Researcher: The target is the molybdopterin synthase sulfur carrier subunit from Loigolactobacillus.

Target sequence: MFTVKLFAVLAEQVAQNEVQLPLKTPITAATVKQAMAKKFPQTTPVLTDCLVAVNQTFVTDESFQPEEVREVALIPPVSGG

Starting nanobody: QVQLQESGGGLVQAGGSLRLSCTTSGRTSSIYTISWFRQAPGEEREFVGAILRESGDTYYADSVKGRFTISRDNAKNTFYLQMNSLKTEDTAVYYCAAGSLRGIGVRAEDNDYWGQGTQVTVSS

Structure prediction before any mutation:
């Protein structure tokens, strides 16, 4: 189980600033979003455009082992384009 | 009204370090995030990193991870970008920007106020 920080509309949808997600090896931006959508299906539309940060760094295609991960954040864009 | 002023840019050799400053003034209590962006010639502005004004939590683009650190002074009026292990591809005009929305201003349009920019040139 990993602590995932939530911001903006994600935090509002879940009524929490942090959640616990079961993240499987390898941990990637995609698998974090998949775990979030599975536990909180109401977040799914917002997750499409969210950025994922692992250890305070935004990630795209990188993978991580569980022991490498200290924190995760899901950051939705605050304005549309 | 929030005003931002960058300083600290200059010429530095690859592998070197440089610290940029962003001084904020005006209605600074309305600021939620301070973000650093950079723009190389012919490129779009690229997000570098951000700091949440109240918590001090920081977030970084992958291209600068482990090399750049954002911090703030105790008064939360000045924010720093410490750039280490500089590469020629870090050459750009660096901007600080402020956003009042509850989120991280990773896109240029997410930010309400901008500084004028400071040139950083990394020579090989």
């Amino acid at each position: 189980m990993f602590t995932v920080k939530l911001f903006a509309v994600l935090a509002e949808q879940v009524a929490q600033n942090e959640v616990q997600l079961p993240l499987k090896t390898p941990i990637t931006a995609a698998t974090v979003k998949q775990a979030m959508a599975k536990k909180f299906p109401q977040t799914t539309p917002v997750l499409t455009d969210c950025l994922v940060a692992v250890n305070q760094t935004f990630v795209t295609d990188e993978s991580f082992q569980p022991e490498e991960v200290r924190e995760v954040a899901l950051i939705p864009p605050v304005s549309g384009g | 009204q929030v005003q931002l002023q960058e300083s600290g840019g200059g010429l530095v050799q690859a592998g070197g370090s440089l610290r940029l400053s962003c001084t904020t003034s005006g209605r600074t209590s309305s600021i939620y995030t301070i973000s650093w962006f950079r723009q190389a010639p012919g490129e779009e502005r690229e997000f570098v990193g951000a700091i949440l004004r109240e918590s001090g939590d920081t977030y970084y683009a992958d291209s600068v991870k482990g090399r750049f650190t954002i911090s703030r002074d105790n008064a939360k009026n000045t924010f720093y970008l410490q750039m280490n292990s500089l590469k020629t591809e870090d050459t750009a005009v660096y901007y600080c920007a402020a956003g009042s929305l509850r989120g991280i201003g990773v896109r240029a349009e997410d930010n309400d106020y901008w500084g004028q920019g400071t040139q950083v040139t990394v020579s090989s």

Modeller: All structures and binding effects here are computed predictions, not measurements.

Researcher: Numbering sequentially along each chain, what does the binder mutation Thr33 to Ser in CDR1 do?

Modeller: It ranks better and becomes the working design. Neither side chain makes lasting contact with the target, so the effect is probably indirect. Binder Ile104 gains packing against target Phe7, and Asp110 a hydrogen bond to the backbone of target Val78, while Tyr59 leaves target Ile75.

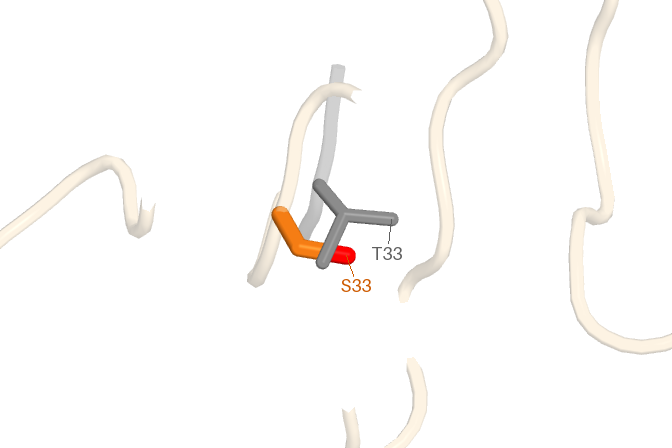
Thr33 to Ser, with the old side chain gray and the new one orange; target residues, blue in close-ups, are too distant to appear. Throughout, dashed lines are the polar contacts of just the one model drawn; the text goes by what most predictions agree on, which may be fewer bonds.

Researcher: What about Leu101 to Gly, Arg102 to Lys and Gly103 to Asp in CDR3?

Modeller: The modelled interface deteriorates. Asp103 now rests against target Val78, but position 101 loses its packing there and binder Asp110 its hydrogen bond. Lys102 keeps the backbone pairing with target Ala8, yet lacks arginine's hydrogen bond to target Asn17.

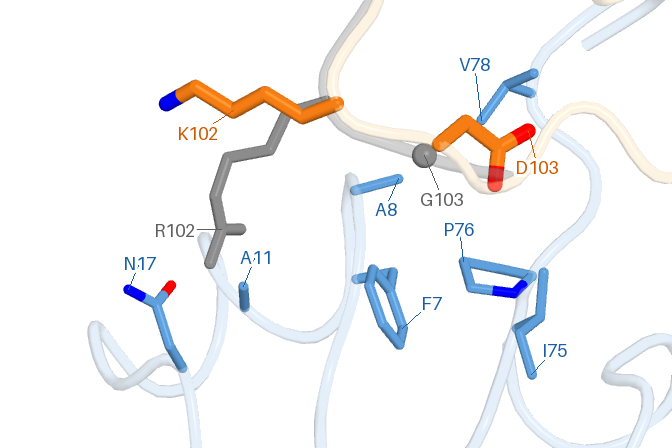
Arg102 to Lys and Gly103 to Asp, near target Phe7, Ala8, Asn17 and Val78.

Researcher: And Tyr59 to Ile in CDR2, with Gly103 to Tyr and Asp110 to Tyr in CDR3?

Modeller: This variant ranks far worse, with no reliable placement on the target. Tyr59 normally lies against target Ala53, Gln56, Phe58 and Ala73. Losing that broad ring, or crowding target Val78 with the new tyrosines, could be responsible.

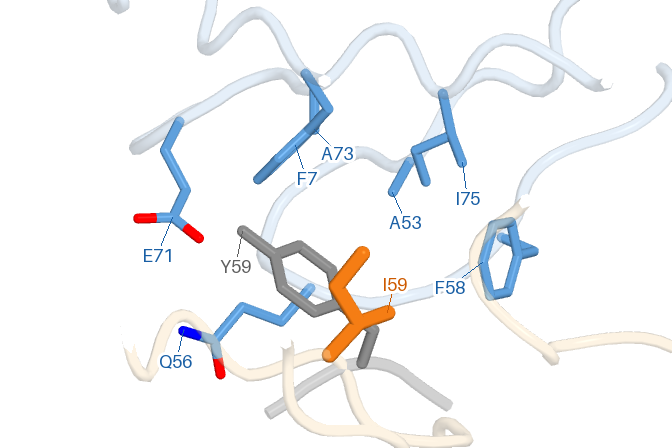
Tyr59 to Ile, near target Ala53, Gln56, Phe58 and Ala73.

Researcher: How does Tyr59 to Phe fare?

Modeller: It ranks about level and is not kept. The ring retains target Ala53, Phe58 and Ala73, trading Gln56 for Phe7 and Ile75. Elsewhere, binder Thr58 gains hydrogen bonding while Arg102 loses it. The tyrosine hydroxyl seems dispensable in this setting.

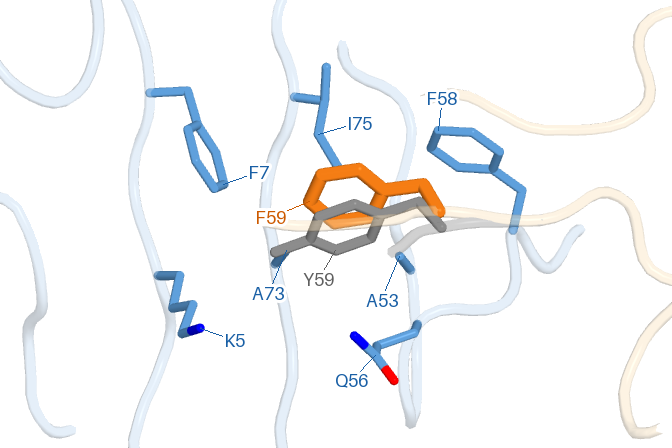
Tyr59 to Phe, near target Phe7, Ala53, Phe58, Ala73 and Ile75.

Researcher: What of Glu54 to Ser in CDR2 with Glu109 to Arg in CDR3?

Modeller: Predicted binding is essentially unchanged, so the working design stays. Neither position engages the target steadily before or after, which may be why the charge changes matter little.

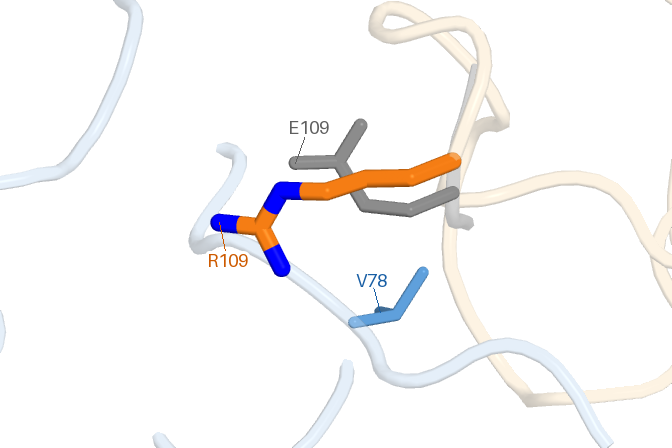
Glu109 to Arg, with target Val78.

Researcher: And Tyr32 to Phe, Thr58 to Asp and Val106 to Leu, one in each CDR?

Modeller: The calculation strongly disfavors them and settles on no clear arrangement. In the working design, Tyr32 grazes target Phe7, the Thr58 backbone hydrogen-bonds to target Gln56, and Val106 sits against target Leu51 and Phe58. Any of these could be disturbed.

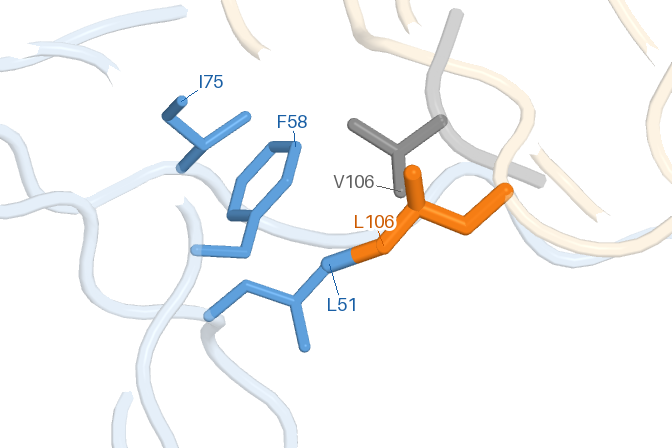
Val106 to Leu, near target Leu51, Phe58 and Ile75.

Researcher: What does Leu101 to Trp do?

Modeller: It is predicted to weaken binding. Tryptophan keeps leucine's contact with target Val78 and also reaches target Ala8 and Gly80. The contacts don't explain the decline; touching more of the target is not automatically better.

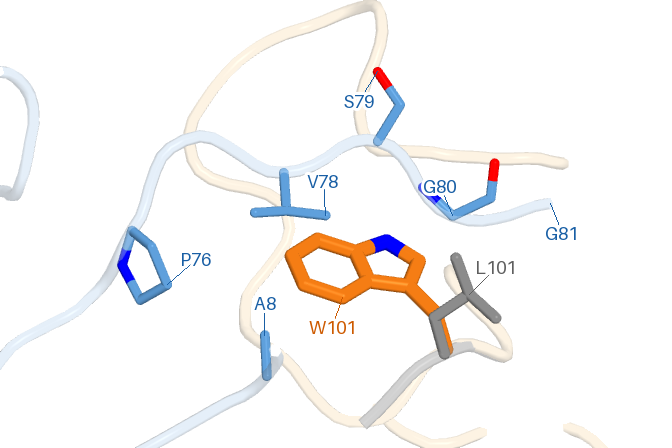
Leu101 to Trp, near target Ala8, Val78 and Gly80.

Researcher: And Val106 to Ile?

Modeller: That gives a poorer predicted binder, with an uncertain position on the target. Isoleucine is just a methylene larger and still hydrophobic, so the patch at target Leu51 and Phe58 may be sensitive to side-chain shape.

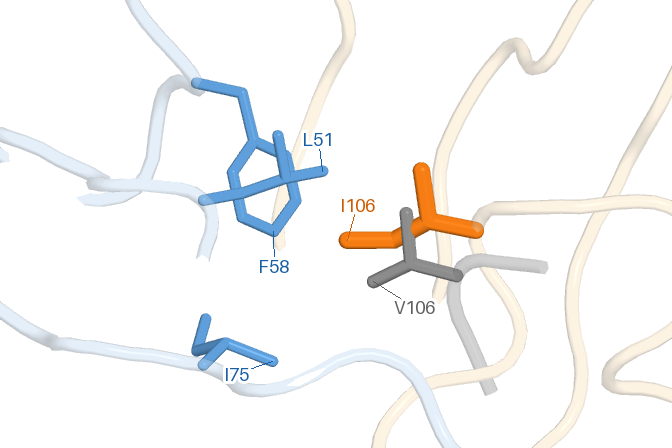
Val106 to Ile, near target Leu51, Phe58 and Ile75.

Researcher: How about Leu52 to Ile in CDR2 with Gly103 to Pro?

Modeller: The pair ranks worse and yields no dependable complex. Leu52 normally leans on target Phe7, while Gly103 brushes target Phe7 and Val78. Branching nearer the backbone might spoil that packing, or proline might restrict the loop.

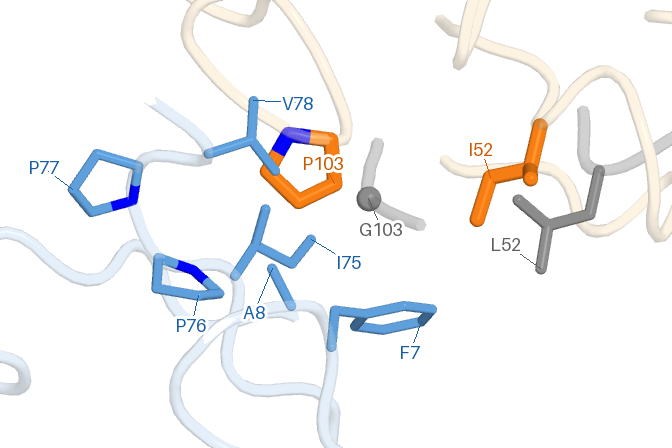
Gly103 to Pro and Leu52 to Ile, near target Phe7, Ala8 and Val78.

Researcher: What about Asp57 to Glu in CDR2, with Arg102 to Asn and Asp110 to Tyr?

Modeller: Predicted binding weakens sharply, and the new contacts cannot be trusted. The original residues all make polar links: Asp57 a salt bridge to target Lys5, Arg102 hydrogen bonds to target Ala8 and Asn17, and Asp110 to target Val78. Such links depend on reach and direction, so several may suffer.

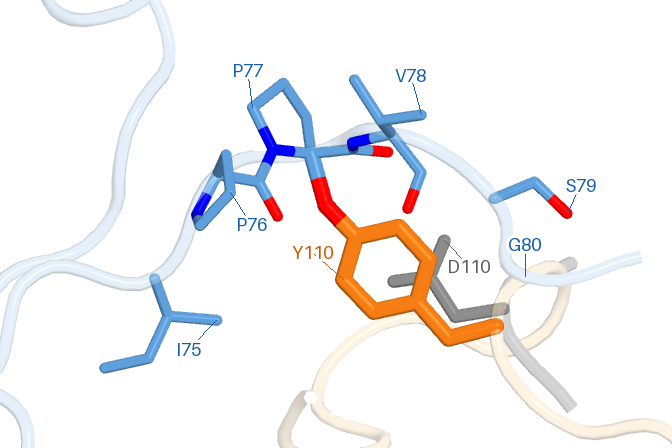
Asp110 to Tyr, near target Pro77, Val78 and Ser79.

Researcher: And Thr58 to Tyr with Asp110 to Phe?

Modeller: This is a much poorer predicted binder, without a credible bound structure. Phenylalanine cannot replace aspartate's hydrogen bond to the backbone of target Val78, and a bulky Tyr58 might shift the binder backbone beside target Gln56.

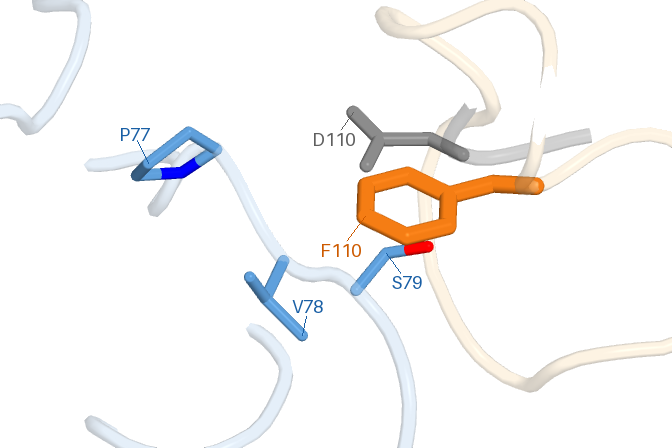
Asp110 to Phe, near target Pro77, Val78 and Ser79.

Researcher: What happens with Tyr32 to Pro?

Modeller: It ranks far worse, and its placement is unresolved. Tyr32 only skims target Phe7, so lost contact hardly accounts for that. Proline restricts the backbone and lacks an amide hydrogen, which may distort CDR1.

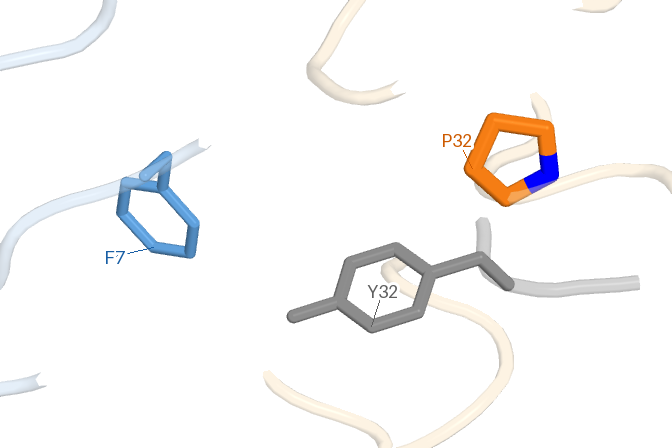
Tyr32 to Pro, with target Phe7.

Researcher: How about Ile34 to Val in CDR1, with Leu101 to Gly and Glu109 to Arg?

Modeller: The calculation favors this variant, and all three join Ser33 in the working design. Positions 34 and 109 have no stable target contact either way, and Gly101 merely brushes target Val78 where leucine packs, so contacts leave the gain unexplained. Gly101 also appears in a poorer variant and Arg109 in a neutral one; no mutation can take sole credit.

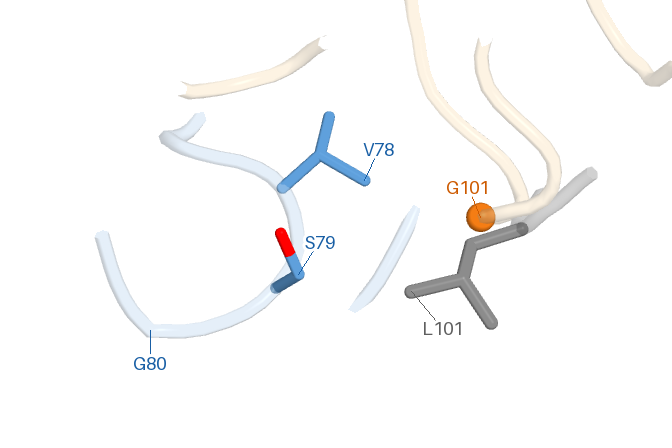
Leu101 to Gly, near target Val78, Ser79 and Gly80.

Researcher: And Tyr32 to Trp, Val106 to Leu and Arg109 to Asn?

Modeller: The modelled interface deteriorates greatly, leaving no trustworthy geometry. Of the replaced residues, only Val106 has substantial contact, with target Leu51 and Phe58. Leucine there again accompanies a large drop, though again alongside a change at binder position 32.

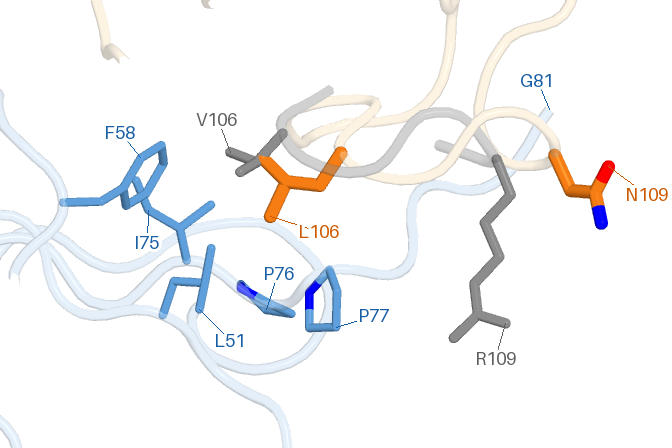
Val106 to Leu and Arg109 to Asn, with target Leu51, Phe58, Ile75 and Pro77.

Researcher: What about Leu52 to Tyr with Val106 to Trp?

Modeller: Together they are predicted to strengthen binding, and both are carried forward. Tyr52 keeps the contact with target Phe7. Trp106 retains target Leu51 and exchanges Phe58 for Ile75, Pro76 and Pro77, a nonpolar surface that may suit a flat ring better than a branched chain.

Binder Asp57 also gains packing on target Phe7, and Thr58 and Tyr59 gain hydrogen bonds to target Gln56 and Glu71, respectively. Meanwhile, binder Arg102, Ile104 and Arg107 lose their respective links to target Ala8, Phe7 and Asp49. The two mutations' contributions cannot be separated.

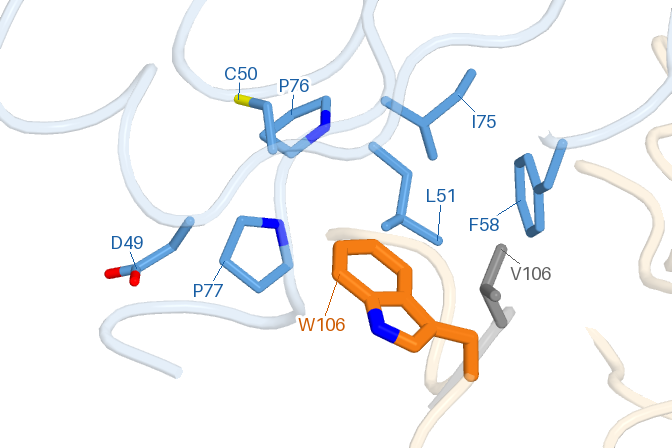
Val106 to Trp, near target Leu51, Phe58, Ile75, Pro76 and Pro77.

Researcher: And Tyr52 to Met, Thr58 to Ser and Trp106 to Ala?

Modeller: They rank worse. Met52 still meets target Phe7, but Ser58 keeps only the backbone hydrogen bond to target Gln56, and Ala106 scarcely reaches target Leu51. Hydrogen bonds to target Glu71 and Ser79 disappear as others form to Ala8 and Pro76. Losing tryptophan's broad packing plausibly contributes.

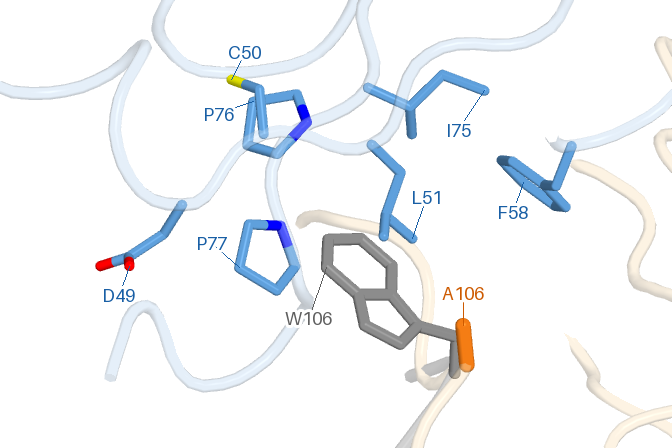
Trp106 to Ala, near target Leu51, Ile75, Pro76 and Pro77.

Researcher: What do Asp57 to Trp and Gly103 to Met do?

Modeller: They are heavily disfavored by the calculation, with no convincing binding mode. Tryptophan cannot keep the salt bridge to target Lys5, and methionine may crowd the space by target Ala8, Pro76 and Val78.

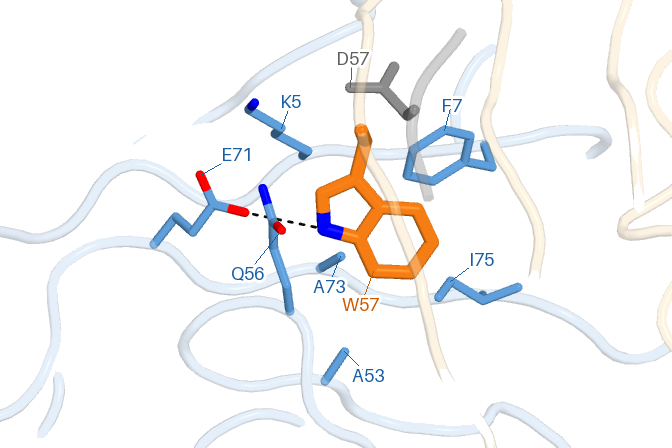
Asp57 to Trp, near target Lys5, Phe7 and Glu71.

Researcher: Which design is best overall?

Modeller: The one carrying Thr33 to Ser, Ile34 to Val, Leu52 to Tyr, Leu101 to Gly, Val106 to Trp and Glu109 to Arg. It ranks far better than the start, with a confidently predicted interface.

Final sequence: QVQLQESGGGLVQAGGSLRLSCTTSGRTSSIYSVSWFRQAPGEEREFVGAIYRESGDTYYADSVKGRFTISRDNAKNTFYLQMNSLKTEDTAVYYCAAGSGRGIGWRARDNDYWGQGTQVTVSS

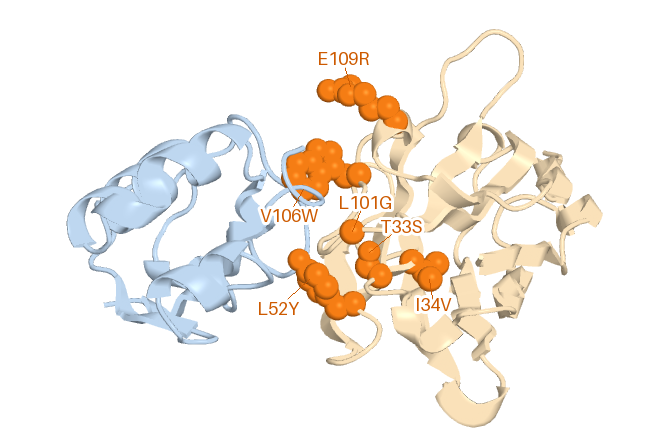
The final complex, with the target pale blue, the binder pale orange and side chains that differ from the start as orange spheres.

Researcher: What does this target want from a binder?

Modeller: The predictions favor aromatic rings over its nonpolar surface: binder Tyr59 across target Phe7, Ala53, Phe58, Ala73 and Ile75, and, as a pair, Tyr52 on target Phe7 with Trp106 on target Leu51 and Ile75 to Pro77. Phenylalanine at 59 does about as well in an earlier working design. Binder Phe47 and Ile104 add packing on target Phe58 and Ile75.

Around these, the favored design keeps Asp57 opposite target Lys5, Arg102 salt-bridged to target Glu12, and Asp110 beside target Val78. Binder Thr58 hydrogen-bonds to target Gln56, and the Tyr60 backbone pairs with that of target Gln56 and Phe58.

In the binder, the predictions disfavor proline at 32, tryptophan at 101 and isoleucine at 106 individually. Aromatics at 110, leucine or alanine at 106, and replacements for Asp57, Thr58, Arg102 or Gly103 also look best avoided, though that evidence comes only from combined mutations.